Mutating an antibody against a DUF1330 protein

The starting design is an antibody Fv that sits on a mostly helical patch of its target, a DUF1330 domain-containing protein from Pseudomonadota. Every structure here is predicted, and every binding outcome is computed from those structures rather than measured.

The target sequence: MPVLNFSYATIKDSAAFQDYVRKAAELMQNHNIETVVRGTYRTTLRGNEKIRHVTAVFRYPDLENALRFYNSSAYRDLIPLRDAACEMEIQFYDE

The starting design: VH: QVQLVQSGAEVKKPGSSVKVSCKASGGSISYSIVSWVRQAPGQGLEYLGYIIPQFTLTNYNEKFKGRVTITADKSTSTAYMELSSLRSEDTAVYYCARQPLLLKPSSTNEDVWGQGTMVTVSS VL: DVVMTQSPLSLPVTLGQPASISCRSSQSLVDVDGDTHLNWFQQRPGQSPRRLIYKVSNRDSGVPDRFSGSGSGTDFTLKISRVEAEDVGVYYCMQDLNMKWTFGQGTKLEIK

A model of the two together, with the target as the first chain:
């Protein structure tokens, strides 16, 4: 059953974030991960305002595939870059 | 340090079921792979399956599909393995093992095992 | 299904001498990112298994450096450079390529 990964990031370093996104996208190609959509924060209708905030939605074939990706040493090697670049939330939803 | 303490030895009749518990202390099992392995007397190690409690994600060895059920209770940090329709060849020591998901830079690739639970199926 | 085959199944060794255990998988253990999912476990008499090595050659915390792992693809080796009395037990290779585990048959190491 496909799983949707909702990622939300508050950017701390724009150049580092672009580097992270490029490297993460390369890894995702090997793992059958589809980029559904990306967005840049515009405004808040109800709730807290965001600053330098982006979102992305990815589709995984199933939850086991998603966990293999995030638990991989290849992805783990990117975590220092990710954490230097942004504060990120990563959530999974059934589709 | 995480420690795994399993429930005590059991003696069961053929055709019945057994449920072994595996309680973690010193840490949560929510973001962990909790695996179950058994060892018949004088034999090697045999994989049964795993659970990742946070995601309620299970995977079972095909040999045991239909007879094994692995569950977890996050609030008590306890995993369970239930084996049904017991036969004499199910007599074994049953182990749980825990490895954390490596989702943070501070996560370490640890391997922790319970003390084992002897299950005897007497015919 | 992946089959893990160990050799030898029984390994008597003189204290202080090296020991070597081979493991072969029926298929490659290399994932899409190039990582190789081969592990080594030790089970001392009367004890639970303990992982010694993960991803071919990485020693777990607290594992003595006399233990080393090597290999690639389908052929792997565990070496003990100088066997000590505490090394008595059964050694298993294990694959976890897709998070599902398969153990080899085990190699019983004994002091002769």
């Amino acid at each position: 059953m496909p799983v949707l990964n909702f990622s939300y990031a508050t950017i701390k370093d724009s150049a580092a974030f672009q580097d992270y996104v490029r490297k993460a996208a390369e890894l995702m190609q090997n793992h059958n991960i589809e980029t559904v959509v990306r967005g840049t924060y515009r405004t808040t209708l109800r709730g807290n305002e965001k600053i330098r905030h982006v979102t992305a939605v990815f589709r995984y074939p199933d939850l086991e595939n998603a966990l293999r990706f995030y638990n991989s040493s290849a992805y783990r090697d990117l975590i220092p870059l990710r954490d230097a670049a942004c504060e990120m939330e990563i959530q999974f939803y059934d589709e | 340090q995480v420690q795994l303490v399993q429930s005590g030895a059991e003696v069961k009749k053929p055709g019945s079921s057994v449920k072994v518990s595996c309680k973690a202390s010193g840490g949560s099992i929510s973001y962990s792979i909790v695996s179950w392995v058994r060892q018949a007397p004088g034999q090697g190690l045999e994989y049964l399956g795993y659970i990742i409690p946070q995601f309620t994600l299970t995977n079972y060895n095909e040999k045991f599909k239909g007879r094994v059920t692995i569950t977890a209770d996050k609030s008590t940090s306890t995993a369970y393995m239930e084996l049904s329709s017991l036969r004499s060849e199910d007599t074994a020591v049953y182990y749980c093992a825990r490895q954390p998901l490596l989702l943070k830079p501070s996560s370490t690739n640890e391997d922790v095992w319970g003390q084992g639970t002897m299950v005897t199926v007497s015919s | 299904d992946v089959v893990m085959t160990q050799s030898p199944l029984s390994l008597p060794v003189t204290l202080g001498q090296p020991a070597s255990i081979s493991c072969r998988s029926s298929q490659s253990l290399v994932d899409v990112d190039g990582d190789t999912h081969l592990n080594w476990f030790q089970q001392r008499p009367g004890q639970s298994p303990r992982r010694l090595i993960y991803k071919v050659s990485n020693r777990d915390s607290g594992v003595p450096d006399r233990f080393s792992g090597s290999g690639s693809g389908t052929d792997f080796t565990l070496k003990i450079s100088r066997v000590e009395a505490e090394d008595v037990g059964v050694y298993y290779c294990m694959q976890d390529l897709n998070m599902k585990w398969t153990f080899g048959q085990g190699t019983k190491l004994e002091i002769k």

HC and LC mark the antibody's heavy and light chains, each numbered sequentially. HC Tyr50 and Leu57 meet target Glu64, HC Phe55 rests against target Leu63 and Leu67, and CDR-H3 runs along target Tyr70, Asn71, Arg76 and Ile79. The light chain hydrogen-bonds to target His31 and Ser73 and leans on target Arg68. Each round starts from the parent sequence, the best design so far, and its mutations are kept only if the prediction improves.

1. Consider HC Leu103→Val, Ser107→Glu and Thr108→Val. The leucine lies against target Tyr70, the serine's backbone hydrogen-bonds to target Arg76, and the threonine grazes that arginine. Do they raise, lower or preserve binding? They lower it, by prediction. HC Val103 only brushes target Tyr70, Ile79 and Arg82, and the other two make no lasting contact. Lost packing and a lost hydrogen bond may both contribute.

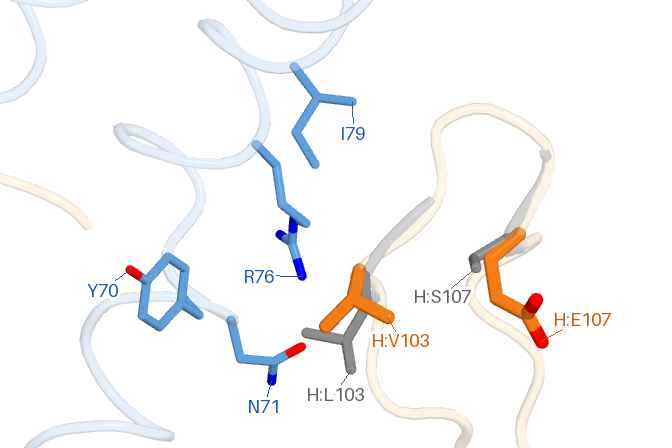
HC Leu103→Val and Ser107→Glu, old side chains in gray and new in orange, with target Tyr70, Asn71, Arg76 and Ile79 in blue. Dashes in these pictures mark polar contacts in a single prediction; the text counts only contacts that most of the models share.

2. HC Leu101→Gln, LC Asp33→Tyr and LC Met99→Ser alter three contacts: the leucine's with target Asn71, the aspartate's with target His31 and Ala74, and the methionine's with target Arg68. Is it true that recognition would suffer? True; predicted recognition is badly impaired. The antibody cannot be placed reliably on the target, so there are no contacts to single out a cause.

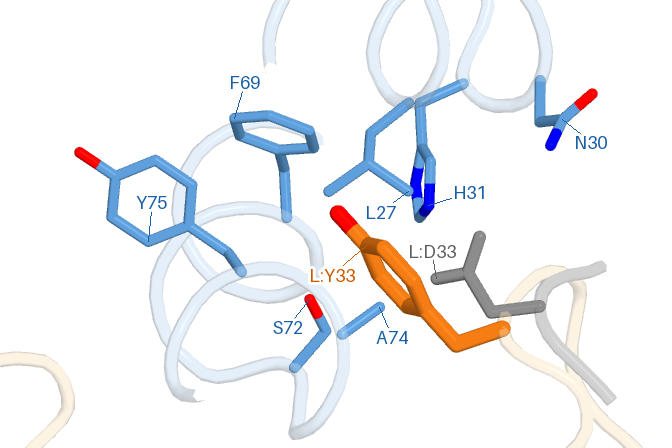
LC Asp33→Tyr, laid onto the parent's pose, near target Leu27, His31, Phe69 and Ala74.

3. Which way do HC Tyr50→Lys, HC Leu102→Ile and LC Asp33→Ser shift affinity? The old residues hydrogen-bond to target Glu64, Asn71 and His31 respectively, the leucine through its backbone. Downward; affinity likely drops steeply. Lysine could in principle pair with glutamate, but no dependable pose emerges and the loss goes unexplained.

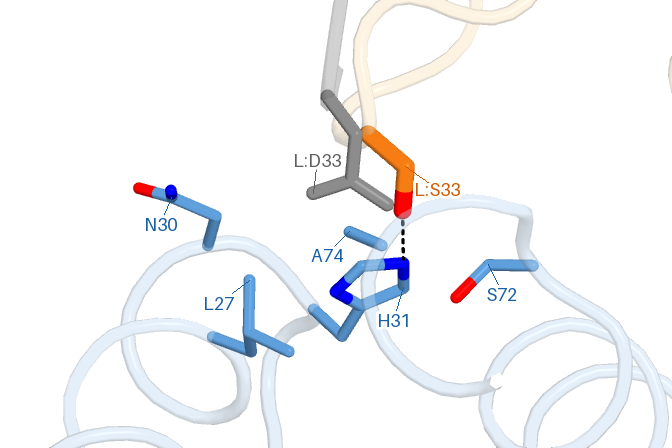
LC Asp33→Ser beside target Asn30, His31 and Ala74.

4. What's the likely effect of LC Asp33→Leu and Asp35→Ser, replacing the hydrogen-bond partners of target His31 and Ser73? Likely a large loss in binding. The pose is uncertain, though removing both carboxylates may loosen the polar anchoring of CDR-L1.

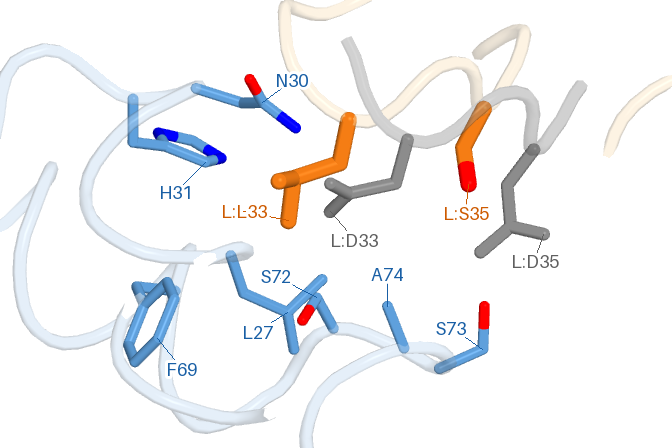
LC Asp33→Leu and Asp35→Ser with target His31, Ser72, Ser73 and Ala74.

5. Would HC Leu103→Trp and LC Asp35→Lys, at the contacts with target Tyr70 and Ser73 respectively, make the binder better? Probably not; it looks far worse in the model. No clear binding position is found. Either the added bulk or the reversed charge could be responsible.

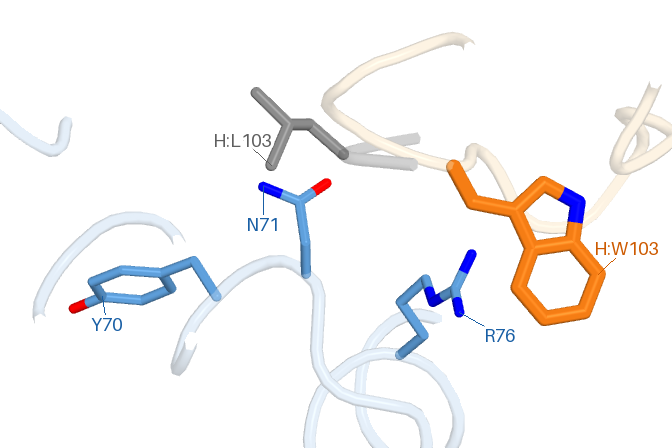
HC Leu103→Trp near target Tyr70, Asn71 and Arg76.

6. HC Phe55→Tyr, HC Ser107→Arg and LC Asp35→Ser change the residue covering target Leu63 and Leu67 and those bonded to target Arg76 and Ser73. Is this a worse binder than the parent sequence? Yes, it is predicted to bind much worse. A hydroxyl may be unwelcome beside two leucines, but without a trustworthy pose any of the three could be the cause.

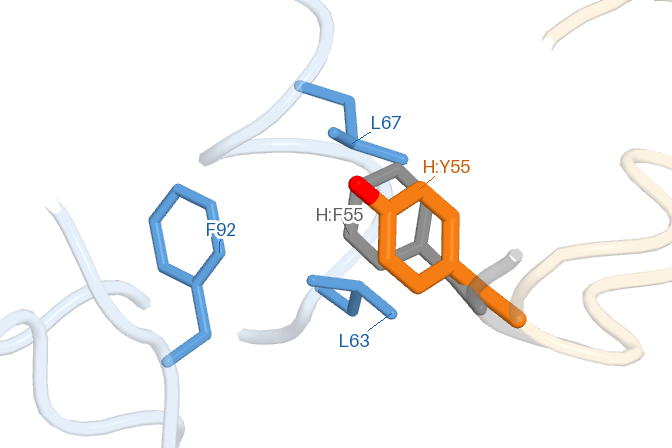
HC Phe55→Tyr with target Leu63, Leu67 and Phe92.

7. Take LC Asp33→Tyr, Asp35→Ser and Lys55→Gln. In the parent sequence the first hydrogen-bonds to target His31 and the others to target Ser73. Does binding rise, fall or hold? Predicted binding falls sharply. The placement is unresolved, although replacing both partners of target Ser73 is a plausible cost.

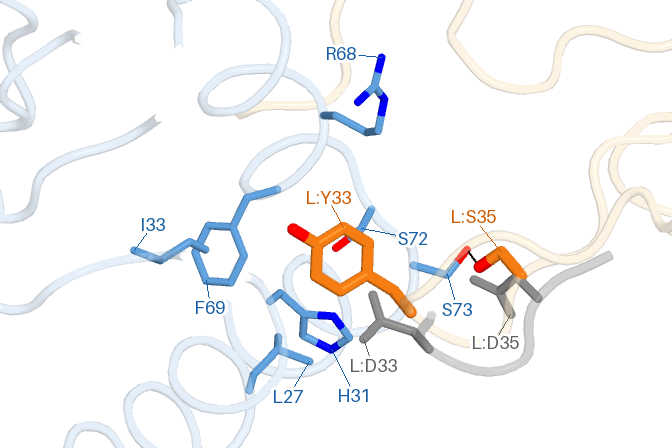
LC Asp33→Tyr and Asp35→Ser among target His31, Arg68, Phe69 and Ser73.

8. HC Tyr50→Phe removes the hydroxyl from a residue that hydrogen-bonds to target Glu64. Is it true that this impairs recognition? Not true; computed recognition stays about steady. The phenylalanine has no persistent target contact, suggesting that the bond contributes little. With no gain, the parent sequence keeps its tyrosine.

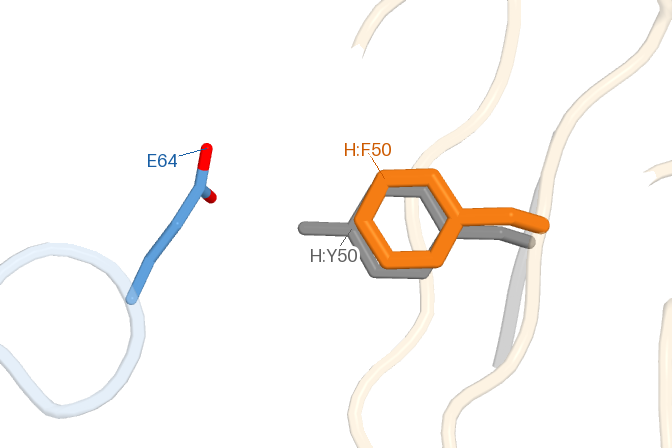
HC Tyr50→Phe beside target Glu64.

9. In which direction do HC Phe55→Tyr and Leu101→Ile move affinity? The phenylalanine touches target Leu63 and Leu67, and the leucine target Asn71. Downward; the expected drop is large. Both mutations are chemically modest, yet the model settles on no convincing pose. The added hydroxyl, shared with round 6, is one suspect, and isoleucine's branching near the backbone is another.

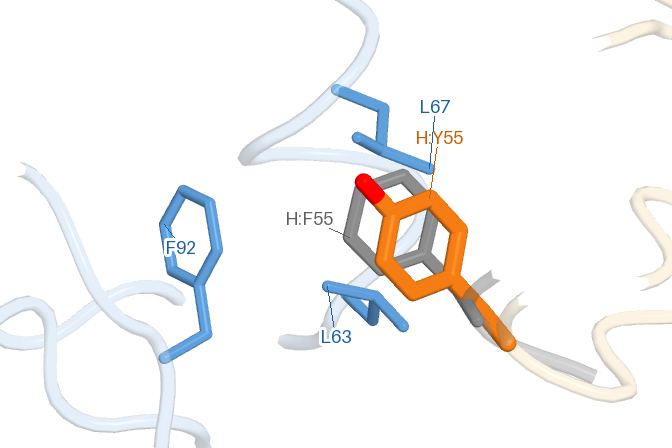
HC Phe55→Tyr near target Leu63, Leu67 and Phe92.

10. What should we expect from HC Leu103→Val, next to target Tyr70, with LC Asp33→Leu, next to target His31 and Ala74? Likely a heavy loss in binding. The complex is too uncertain to read. Each mutation has appeared in an earlier losing combination, but neither has been isolated.

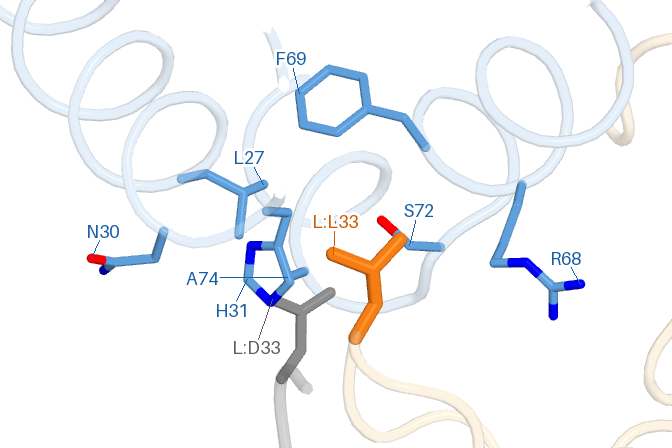
LC Asp33→Leu with target Leu27, His31, Phe69 and Ala74.

11. Would LC Lys100→Arg improve the binder, given that this CDR-L3 lysine has no stable contact with the target? Probably, yes, according to the prediction. The arginine forms a salt bridge with target Glu64, and LC Asn98 now rests against target Arg68. Arginine's broad, far-reaching charged group seems to gain more from the glutamate than it loses by approaching the positive target Arg68. The mutation joins the parent sequence.

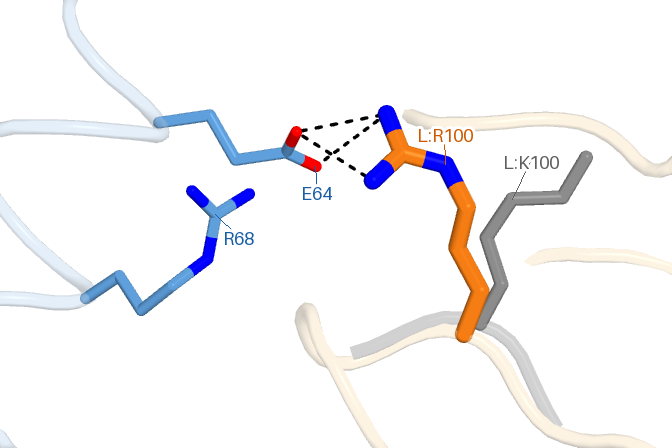
LC Lys100→Arg with target Glu64 and Arg68.

12. LC Asp33→Gly removes the side chain that bonds to target His31 and touches target Ala74. Is the result worse than the parent sequence? Yes, modelled binding is far worse. Glycine only skims target His31, while HC Leu103 loses its packing against target Tyr70 and LC Asn98 against target Arg68. An emptier, more flexible loop may unsettle the wider interface.

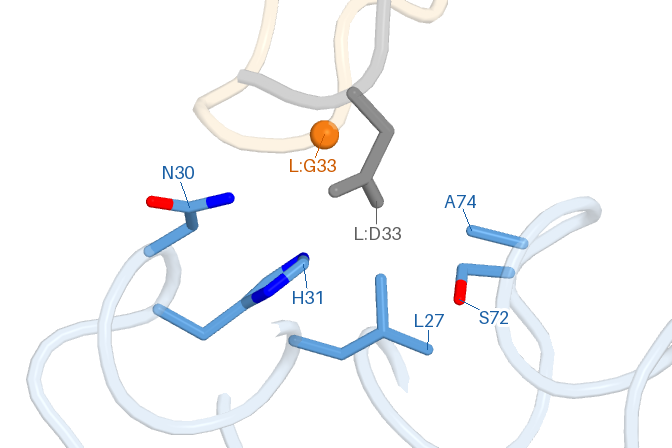
LC Asp33→Gly near target Asn30, His31 and Ala74.

13. Consider HC Lys104→Glu, HC Ser107→Val and LC Asp33→Tyr. In the parent sequence, the lysine grazes target Ile79, the serine grazes target Arg76, and the aspartate contacts target His31 and Ala74. Is binding raised, lowered or preserved? Raised, in the prediction, and all three are carried forward. HC Glu104 forms a salt bridge with target Arg82, despite the nearby negative Asp83, and both new HC residues make backbone hydrogen bonds to target Arg76. LC Tyr33 nestles among target Leu27, His31, Arg68, Phe69 and Ser72. LC Asp35 engages target Ser73 more fully, though LC Val32 and Met99 let go of target Asn30 and Arg68. The charge pair and the aromatic packing may both help. The same tyrosine features in the losses of rounds 2 and 7, so the accompanying residues appear to matter.

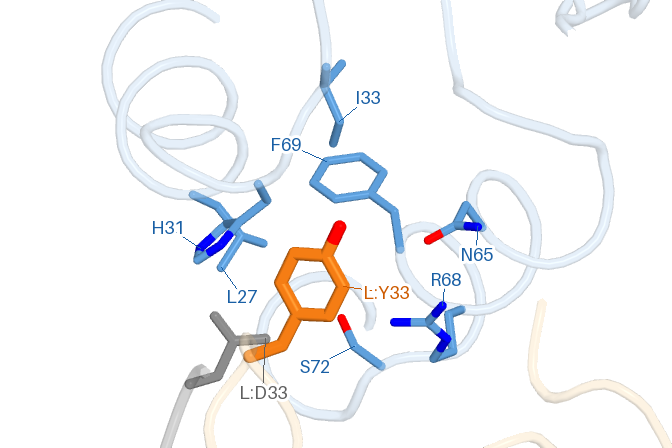
LC Asp33→Tyr among target Leu27, His31, Arg68, Phe69 and Ser72.

14. HC Pro105→Tyr replaces a residue that contacts target Arg76 and Ile79, and LC Val32→Ser one that leans on target His31. Is it true that the pair would impair recognition? Not true; predicted recognition improves, and both enter the parent sequence. HC Tyr105 keeps the proline's contacts and extends onto target Pro80, while LC Ser32 hydrogen-bonds to target His31 through both backbone and side chain. Together these gains seem to outweigh a lost backbone bond from HC Leu102 to target Arg76.

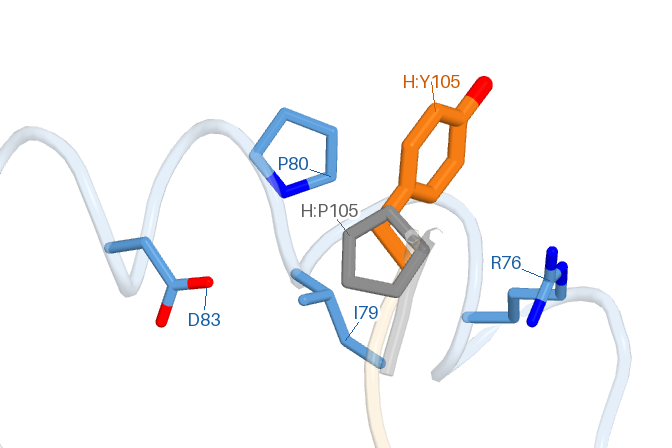
HC Pro105→Tyr with target Arg76, Ile79, Pro80 and Asp83.

15. Which way does affinity go with HC Leu102→Asp and Tyr105→Met? The leucine contacts target Asn71 and Arg76, and the tyrosine target Arg76, Ile79 and Pro80. Downward; affinity likely drops a long way. The aspartate gains a salt bridge and a backbone bond to target Arg76, and methionine still covers target Ile79 and Pro80, but HC positions 105 and 107 lose their backbone bonds to that arginine. The loop's fit may matter more than an extra charge pair.

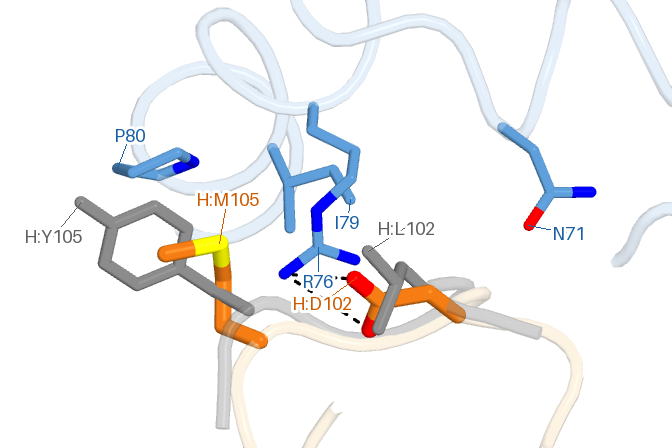
HC Leu102→Asp and Tyr105→Met with target Asn71, Arg76, Ile79 and Pro80.

16. What's the likely effect of HC Leu101→His, where the leucine now only brushes target Leu67 and Asn71? Likely a major loss in binding. Histidine just reaches target Arg76, the backbone bond of HC Leu102 switches from target Asn71 to Arg76, and HC Glu104 loses its salt bridge to target Arg82. The leucine probably helps hold CDR-H3 in position.

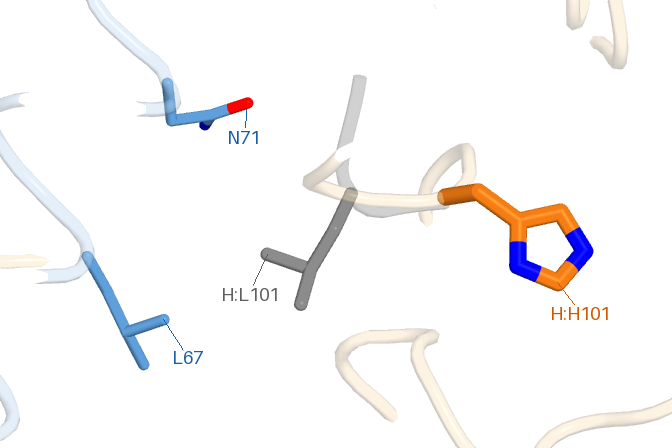
HC Leu101→His near target Leu67 and Asn71.

17. Would LC Tyr33→Lys, replacing the ring set among target Leu27, His31, Arg68, Phe69 and Ser72, make a better binder? Probably not; predicted binding is far worse. Lysine lies against only target His31 and Ala74, and LC Ser32 loses its backbone bond and packing with that histidine. A slender, charged chain appears unable to fill the ring's place.

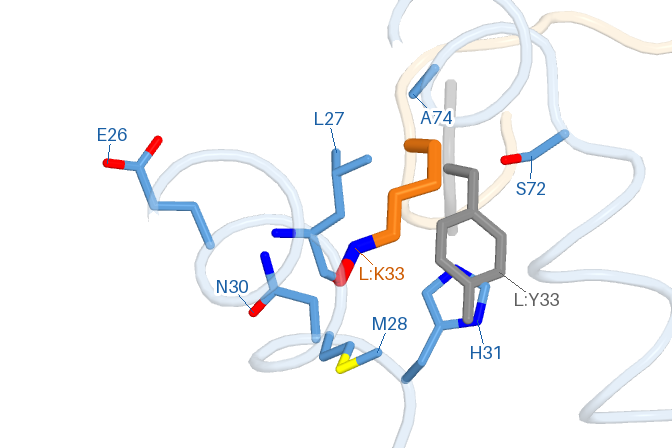
LC Tyr33→Lys with target Leu27, His31, Ser72 and Ala74.

The best design comes from round 14 and is predicted to bind far better than the start. It carries HC Lys104→Glu, Pro105→Tyr and Ser107→Val, with LC Val32→Ser, Asp33→Tyr and Lys100→Arg.

Its sequence: VH: QVQLVQSGAEVKKPGSSVKVSCKASGGSISYSIVSWVRQAPGQGLEYLGYIIPQFTLTNYNEKFKGRVTITADKSTSTAYMELSSLRSEDTAVYYCARQPLLLEYSVTNEDVWGQGTMVTVSS VL: DVVMTQSPLSLPVTLGQPASISCRSSQSLVDSYGDTHLNWFQQRPGQSPRRLIYKVSNRDSGVPDRFSGSGSGTDFTLKISRVEAEDVGVYYCMQDLNMRWTFGQGTKLEIK

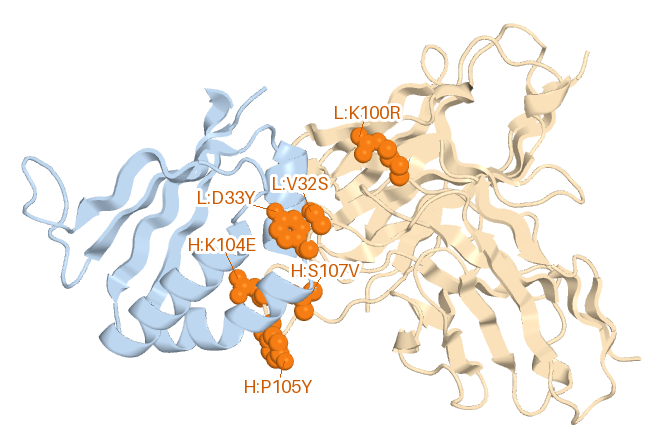
The whole final complex, with the target in pale blue, the antibody in pale orange and side chains that differ from the start as orange spheres.

On the light chain, the predictions favor an aromatic ring at LC 33 to pack between target Leu27, His31 and Phe69, a small hydrogen-bonding residue at LC 32, and Asp35 and Lys55 retained beside target Ser73. Arginine at LC 100, paired with target Glu64, is the only gain shown by a single mutation. On the heavy chain, they favor a CDR-H3 whose backbone bonds to target Asn71 and Arg76, with leucines at HC 101 and 102, glutamate at 104 facing target Arg82, tyrosine at 105 over target Ile79 and Pro80, and valine at 107. HC Phe55 supplies a nonpolar cover for target Leu63 and Leu67, while the hydroxyl of HC Tyr50 looks dispensable, at least in the starting design.

The predictions argue most directly against glycine or lysine at LC 33 and histidine at HC 101. They also disfavor every combination that replaces LC Asp35 or HC Phe55, Leu102 or Leu103, although none of these is tested alone. Overall, they favor new packing and charge pairs that preserve the backbone grip of CDR-H3 on the target.